# Substitutions in a minibinder against a Pseudomonas aeruginosa acyl-CoA dehydrogenase family protein

The target was an acyl-CoA dehydrogenase family protein from Pseudomonas aeruginosa.

Target sequence: MDFNLDDSQKKLARQIAETCRERLPERPTAHFSPEQWAVCGEAGLLGLSIPRDYGGQGLGALSTAVAMHAFGHSCADMGLVFAAAAHQFACAMPIVEFASESLRRDLLPKMASGCCR

Starting binder sequence: GLFIEIEVDDDGMEFEVEVGDFYSSISWYSDGEVEVEVSGDDEEFVKNLRKLMELFAEEFQERVGREFSEEEIKEMFKSYAEEFNQ

The two are predicted to dock like this:
């Protein structure tokens, strides 16, 4: 049974599935790939909940979870999925909420783009 | 302050953040289990984030358990650790 998703959330999930099919490997990889991480950044997967002022998408928590669910469902590289989810949930969201403005300004744009993990 | 640590070794991957009184970590182990830890003074944020991370962990563990053996997971971690620890 799926969650009750609104139209923007359904569109987000569809876009992520398309990105995975078109730009990420069809098979699991055994190593970290800077190129695949860059694709995630370009697709907005690394800055879902990061405010737009810092280069993110500015999504709320539910929409962020929808995006990560879609990515986890669509991507064959479970190491990449874990890293992206940990980046978003365990790192970016707490920094947005609790870090000083100077730390947010220094870190969040890099995190959203994938230039700094 | 701010503390961020990412560890990858033969036994798993762990992401860890400490920001002021807030702490979170998520760890993926070779047996396919994912552990989630969240604590801090902002009880509502902590509860909500923990729920999101636990929901992710449940789905992730189910897919990994369905698709990978413990040995395949260990082999993947070993390869990742070589890349990160170089």
């Amino acid at each position: 049974m799926d969650f009750n998703l609104d139209d923007s959330q359904k569109k987000l999930a569809r876009q992520i599935a398309e990105t995975c099919r078109e730009r990420l490997p069809e098979r699991p990889t055994a190593h970290f790939s800077p190129e695949q991480w860059a694709v995630c950044g370009e697709a907005g997967l690394l800055g879902l909940s990061i405010p737009r002022d810092y280069g993110g998408q500015g999504l709320g928590a539910l929409s962020t979870a929808v995006a990560m669910h879609a990515f986890g469902h669509s991507c064959a590289d479970m190491g990449l999925v874990f890293a992206a989810a940990a980046h978003q949930f365990a790192c970016a969201m707490p920094i947005v909420e609790f870090a000083s403005e100077s730390l947010r300004r220094d870190l969040l744009p890099k995190m959203a783009s994938g230039c700094c993990r | 302050g701010l503390f961020i640590e990412i560890e990858v070794d033969d036994d798993g991957m762990e992401f860890e953040v400490e920001v002021g009184d807030f702490y979170s970590s998520i760890s993926w182990y070779s047996d396919g289990e994912v552990e989630v830890e969240v604590s801090g003074d902002d009880e509502e944020f902590v509860k909500n984030l923990r729920k999101l991370m636990e929901l992710f962990a449940e789905e992730f563990q189910e897919r990994v358990g369905r698709e990978f053996s413990e040995e395949e997971i260990k082999e993947m971690f070993k390869s990742y650790a070589e890349e990160f620890n170089q």

All structures and outcomes described here were computed, not measured.

## Round 1: F45Q+F60Y

In a word, the prediction for F45Q+F60Y was worse, so the starting design remained the running best. In binder helix 1, F45 had covered target P94, E97 and F98, whereas glutamine reached only F98. Binder Y60 kept the old packing and added a hydrogen bond to the target's M78 backbone, which apparently could not offset the losses.

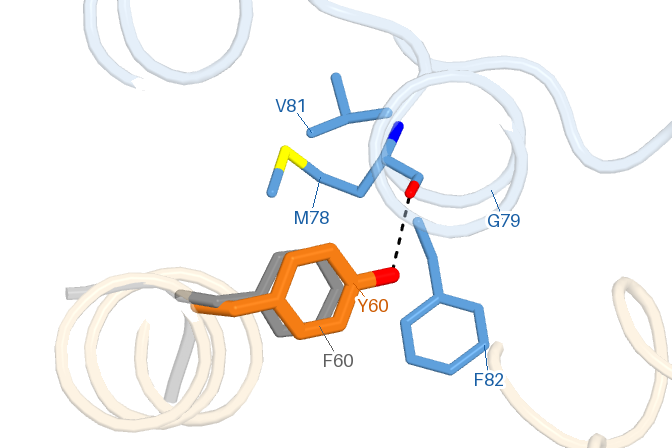
F60Y is shown with the old side chain in gray, the new one in orange, and target M78, G79, V81 and F82 in blue. The close-ups each come from a single predicted structure, whose polar contacts are dashed; the text counts only contacts that most of the models share.

## Round 2: F15I+V17F

For F15I+V17F, binding was expected to match the running best's, and neither substitution was kept. On binder strand 2, I15 held target A86 but lost F82 and A83, while F17 extended beyond target C91 to A90, P94 and I95. Removing a ring at one position and adding one nearby may have balanced out.

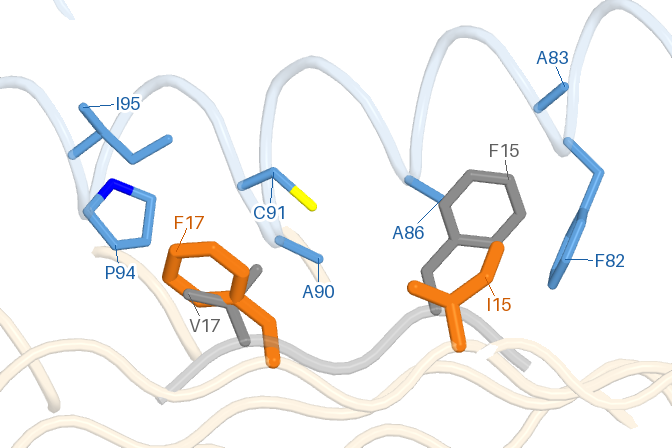
F15I and V17F are shown with target F82, A86, C91, P94 and I95.

## Round 3: V34Y+F68L

With V34Y+F68L applied, predicted binding weakened, and the pair was dropped. Y34, on binder strand 4, met target F82 just as valine had. In a binder loop, L68 retained target M78 but lost P28, so its shorter reach may have contributed.

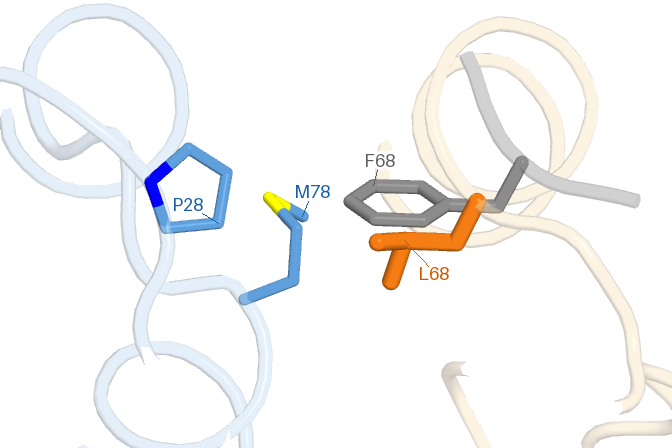
F68L is shown with target P28 and M78.

## Round 4: M53Y+F60L

The computed verdict on M53Y+F60L was far worse, and it was discarded. In binder helix 1, M53 had rested against target F89 and A90, and F60 against target M78, V81 and F82. The variant could not be placed reliably, so disruption of these nonpolar patches was only a plausible cause.

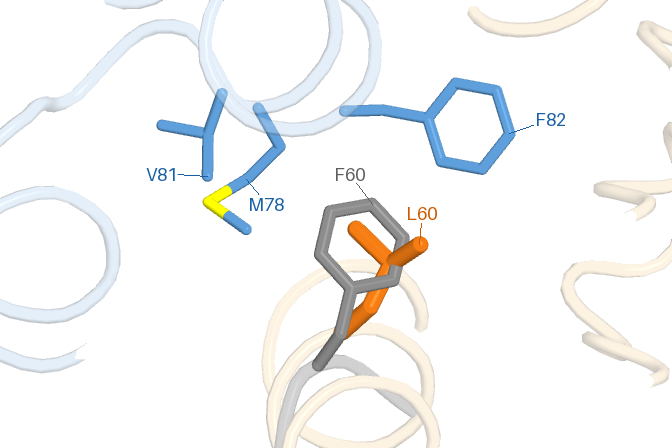
F60L is shown with target M78, V81 and F82.

## Round 5: D42K+R63F

The D42K+R63F variant was expected to bind far more weakly than the running best and was rejected. Binder loop residue D42 had sat near target E97, so lysine might have relieved repulsion. However, R63 in binder helix 1 had donated hydrogen bonds to the target backbone at G72 and C75, which a phenylalanine side chain cannot do. No dependable complex emerged to show the new contacts.

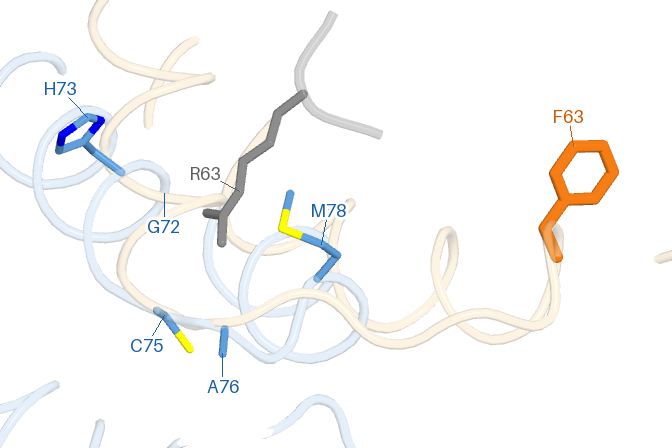
R63F is overlaid on the earlier design's pose, beside target G72, C75 and M78.

## Round 6: M13E+E59Q

With M13E+E59Q, modelled binding persisted about unchanged, and the starting design stayed. E13 on binder strand 2 still touched target F82. In binder helix 1, E59 had hydrogen-bonded to target H69, and glutamine lay against that residue and bonded to its backbone. Keeping the same partners may explain the tolerance.

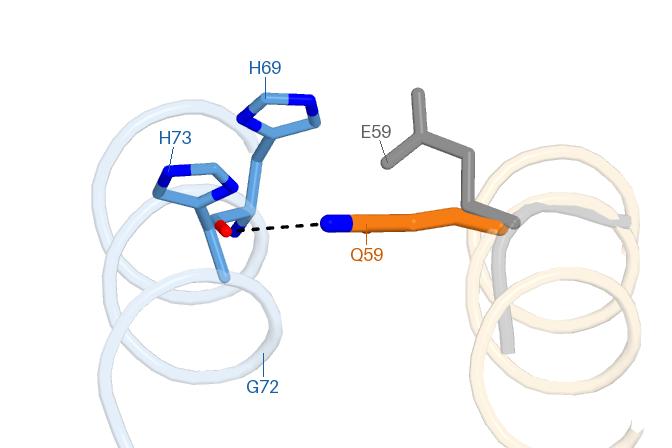
E59Q is shown with target H69, G72 and H73.

## Round 7: F15Y+L52I

Summed up in a word, the prediction for F15Y+L52I was better, making it the running best. Binder Y15 preserved the ring's contacts with target F82, A83 and A86. In binder helix 1, L52 had only grazed target A61, A65 and M93, whereas isoleucine settled against F89. This round alone could not tell which substitution mattered.

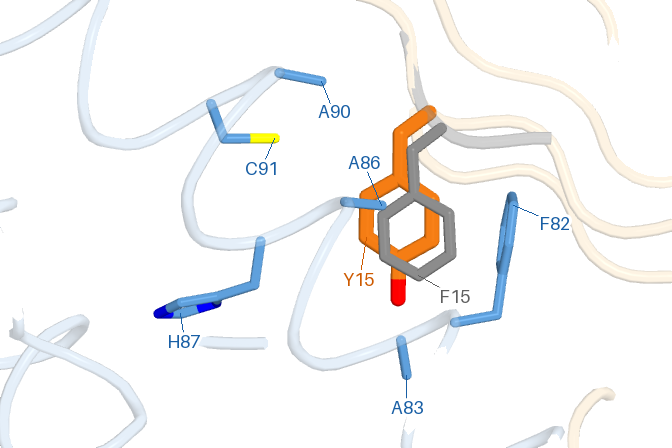
F15Y is shown with target F82, A83, A86, H87 and C91.

## Round 8: F60L+Y80A

For F60L+Y80A, expected binding fell far below the running best's, and the pair was dropped. Y80 in binder helix 2 had packed against target H31, F32 and G79 and hydrogen-bonded to D77 and the L80 backbone. Alanine, with neither ring nor hydroxyl, merely brushed target A30. Binder L60 also lost target V81, so both truncations may have hurt.

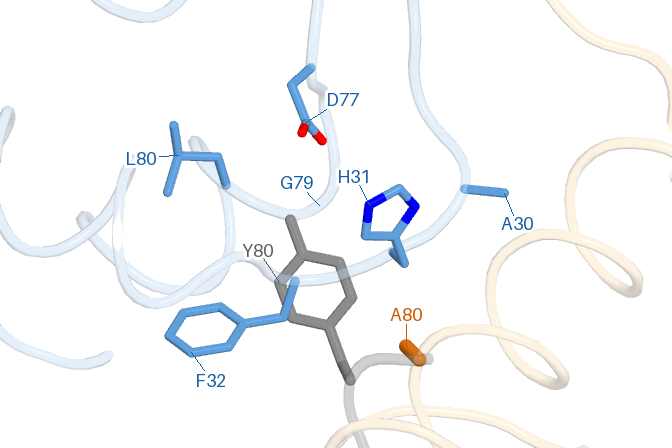
Y80A is shown with target A30, H31, F32, D77, G79 and L80.

## Round 9: I26F+F60W

Applying I26F+F60W sharply weakened predicted binding, and neither was retained. F26 on binder strand 3 kept target F82 and A86, but binder W60 lost target V81, and binder Y15 lost target F82 and A83. The larger rings may have crowded an already occupied surface.

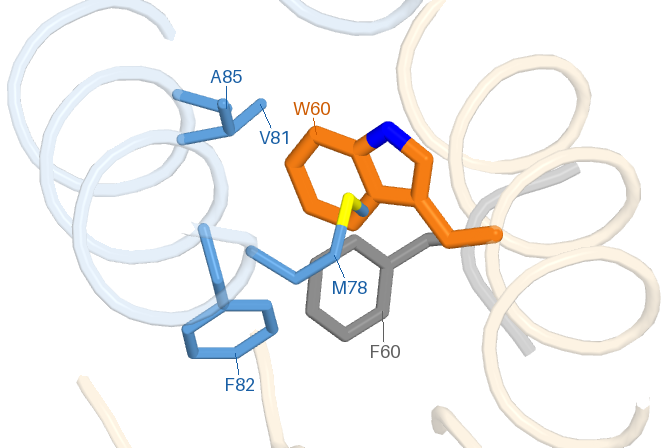
F60W is shown with target M78, V81, F82 and A85.

## Round 10: F45P+F56L

In brief, F45P+F56L was predicted to be far worse and was discarded. Binder P45 kept target E97 but gave up M93, P94 and F98, and proline may also have disturbed helix 1. Further along that helix, F56 had spanned target V81, F82, A85 and F89, whereas leucine met only M68 and F89.

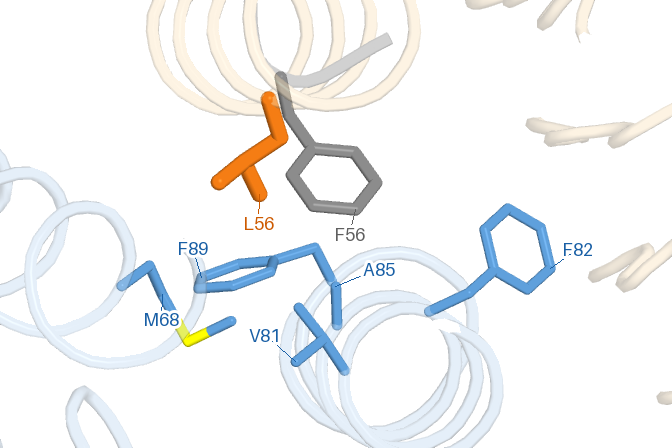
F56L is shown with target M68, V81, F82, A85 and F89.

## Round 11: S24Y+Y80R

The S24Y+Y80R variant was expected to bind much more weakly, leaving the running best in place. S24 on binder strand 3 had hydrogen-bonded to the target's A90 backbone, where tyrosine may have been too bulky. Binder position 80 also lost the ring that had met target H31 and F32. The variant's placement was too uncertain to check either explanation.

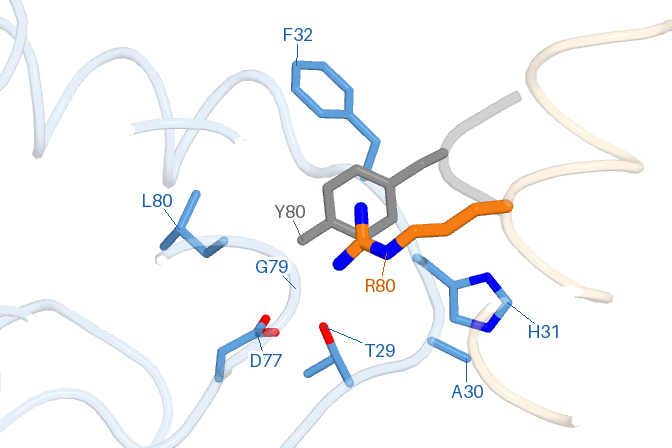
Y80R is shown with target H31, F32, D77, G79 and L80.

## Round 12: F45Y+E75K

Under F45Y+E75K, computed binding held roughly steady, and the pair was not adopted. Binder Y45 stayed against target E97 and F98, trading its M93 and P94 packing for a hydrogen bond to the M93 backbone, apparently an even exchange. Position 75 in binder helix 2 hardly reached target A30 with either charge.

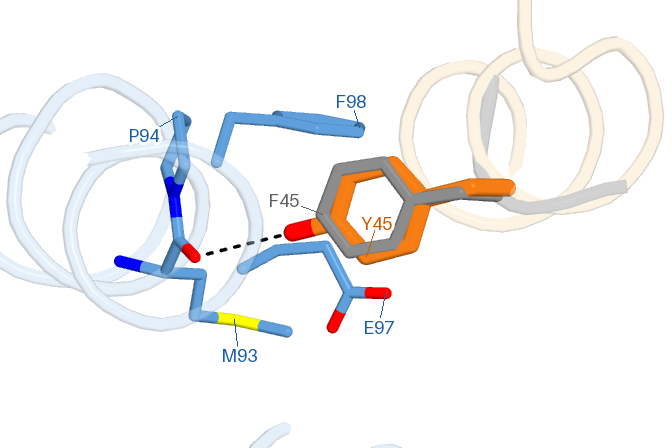
F45Y is shown with target M93, P94, E97 and F98.

## Round 13: S27Y+D42H+F56E

The short verdict on S27Y+D42H+F56E was a far worse prediction, so it was rejected. S27 on binder strand 3 had only skimmed target F82, and binder D42 had touched target F98. Binder F56 had occupied the nonpolar patch around target V81 and F89, where burying a charge would probably be costly. Without a trustworthy pose, the new contacts were unknown.

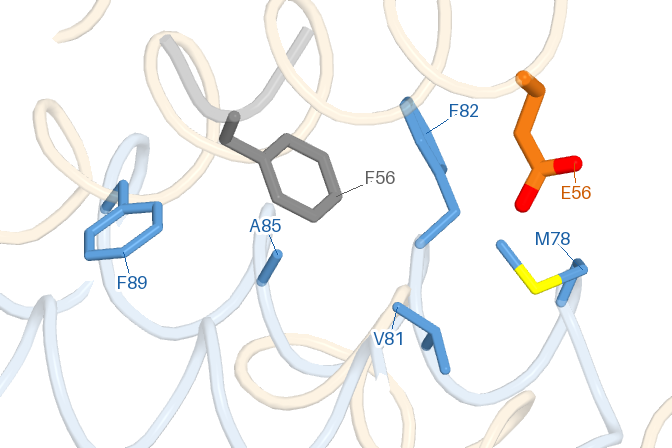
F56E is overlaid on the earlier design's pose, beside target V81, F82, A85 and F89.

## Round 14: I26V+F56Y+M76R

For I26V+F56Y+M76R, binding was expected to be weaker than the running best's, and none was kept. Binder V26 retained target F82 and A86, while binder Y56 exchanged target F82 for packing and a backbone hydrogen bond at M68. In binder helix 2, the scarcely engaged M76 became an arginine that touched target P28, bonded to the T29 backbone and formed a salt bridge with D77. These polar gains may not have repaid the cost of shedding water and losing packing elsewhere.

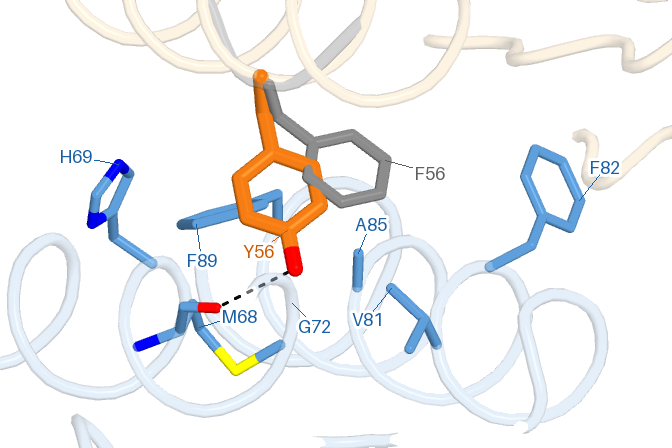
F56Y is shown with target M68, V81, F82, A85 and F89.

## Round 15: F45Y+I52L

When F45Y+I52L was applied, predicted binding stayed about level, and the running best stood. Binder Y45 again bonded to the target's M93 backbone, and restoring binder L52 removed its contact with target F89. Since F45Y had also been tolerated in round 12, this hinted that round 7 owed more to Y15 than to I52.

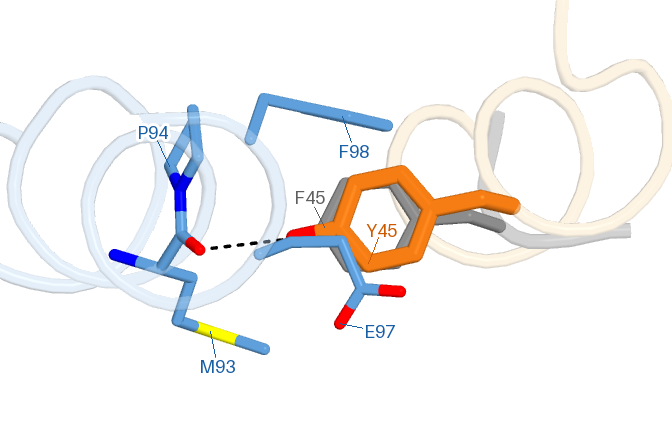
F45Y is shown beside target M93, P94, E97 and F98.

## Round 16: Y15I+E59Q

The one-word prediction for Y15I+E59Q was worse, and it was set aside. Binder I15 kept target F82 and A86 but lost A83, while binder Q59 engaged target H69 as in the neutral round 6. Suspicion therefore fell on losing tyrosine. Isoleucine had been tolerated in round 2, but there it replaced phenylalanine and came with V17F.

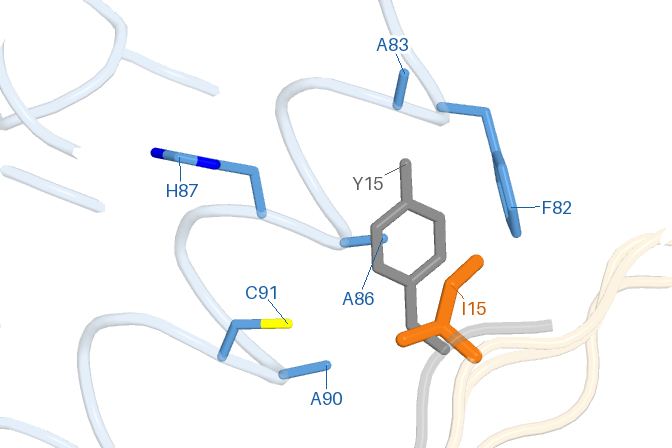
Y15I is shown with target F82, A83, A86, H87 and C91.

## Round 17: V17S+E83Y

The V17S+E83Y variant was expected to bind more strongly and became the running best. Binder S17 swapped packing against target C91 for a hydrogen bond to the A90 backbone. In binder helix 2, Y83 kept target F32 and also reached P34. A small hydroxyl suits accessible backbone, and aromatic rings pack well against proline, so either could have helped.

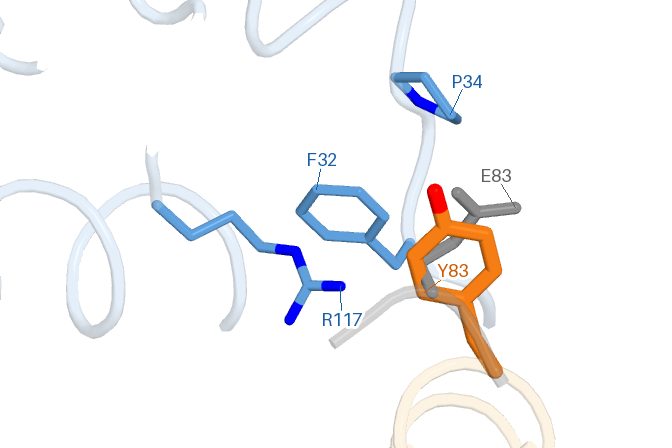
E83Y is shown with target F32, P34 and R117.

## Round 18: L49A+M53F

With L49A+M53F, modelled binding weakened greatly, and both were discarded. L49 in binder helix 1 had leaned on target F89 and M93, whereas alanine made no consistent contact. Binder F53 met target F89 and A90, as methionine had. A gap at position 49 or crowding at 53 could have been responsible.

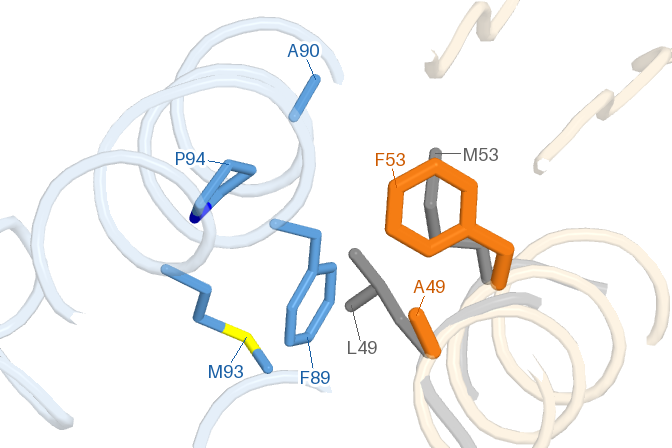
L49A and M53F are shown with target F89, A90, M93 and P94.

## Round 19: V34W+F45W+L49Q

In a word, V34W+F45W+L49Q was predicted to be better, and it became the running best. Binder V34 had been only lightly touching target F82, while tryptophan packed against M78 and F82. Binder W45 kept target E97 and F98 and exchanged M93 for P94. Binder Q49, unlike alanine, still reached target M93, and it replaced leucine's F89 packing with a hydrogen bond to that residue's backbone. The individual contributions could not be separated.

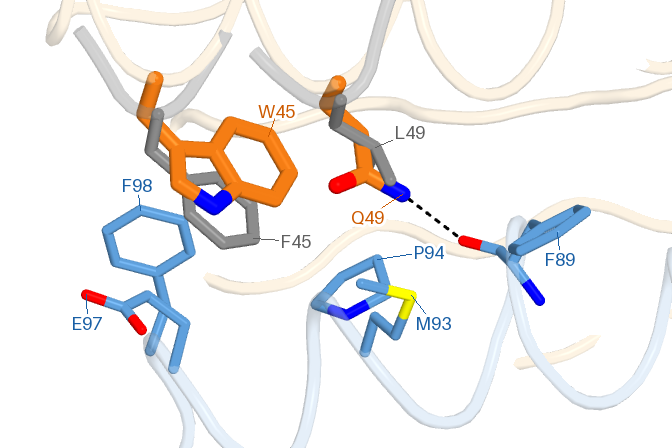
F45W and L49Q are shown with target F89, M93, P94, E97 and F98.

## The final design and what the target wants

The overall best design carried F15Y+V17S+V34W+F45W+L49Q+L52I+E83Y. It was predicted to be far better than the start, with a confidently modelled interface.

Final binder sequence: GLFIEIEVDDDGMEYESEVGDFYSSISWYSDGEWEVEVSGDDEEWVKNQRKIMELFAEEFQERVGREFSEEEIKEMFKSYAEYFNQ

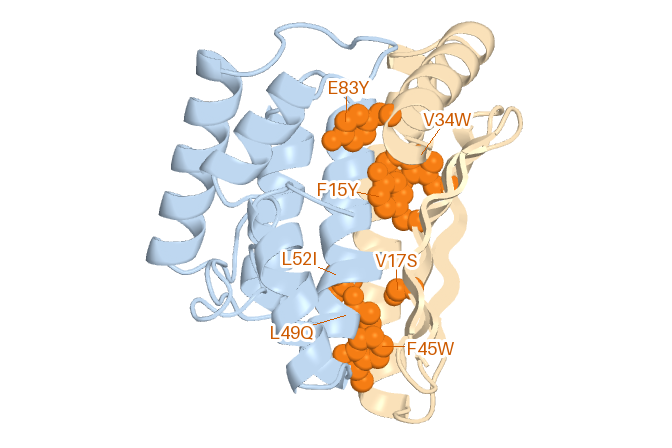
The final complex is shown with the target in pale blue, the binder in pale orange and the side chains that differ from the start as orange spheres.

The predictions favored broad nonpolar coverage of the target from M78 to F98, though substitutions always came in groups, so each positional preference was an inference. On the binder, they favored tyrosine at 15, an aromatic ring at 45, and phenylalanine at 56 and 60, with room for tryptophan at 34. Binder tyrosines at 80 and 83 covered the target's F32 region.

Polar side chains in the favored design often reached target backbone: binder S17 and S24 bonded to target A90, binder Q49 to target F89, and binder R63 to target G72 and C75. An extra hydrogen bond or salt bridge, however, did not guarantee a better prediction.

The predictions argued against cutting binder positions 49 or 80 down to alanine, removing the ring at 45 or 80, putting aromatic rings at 24 or 63, and changing the size or polarity of the phenylalanines at 56 and 60.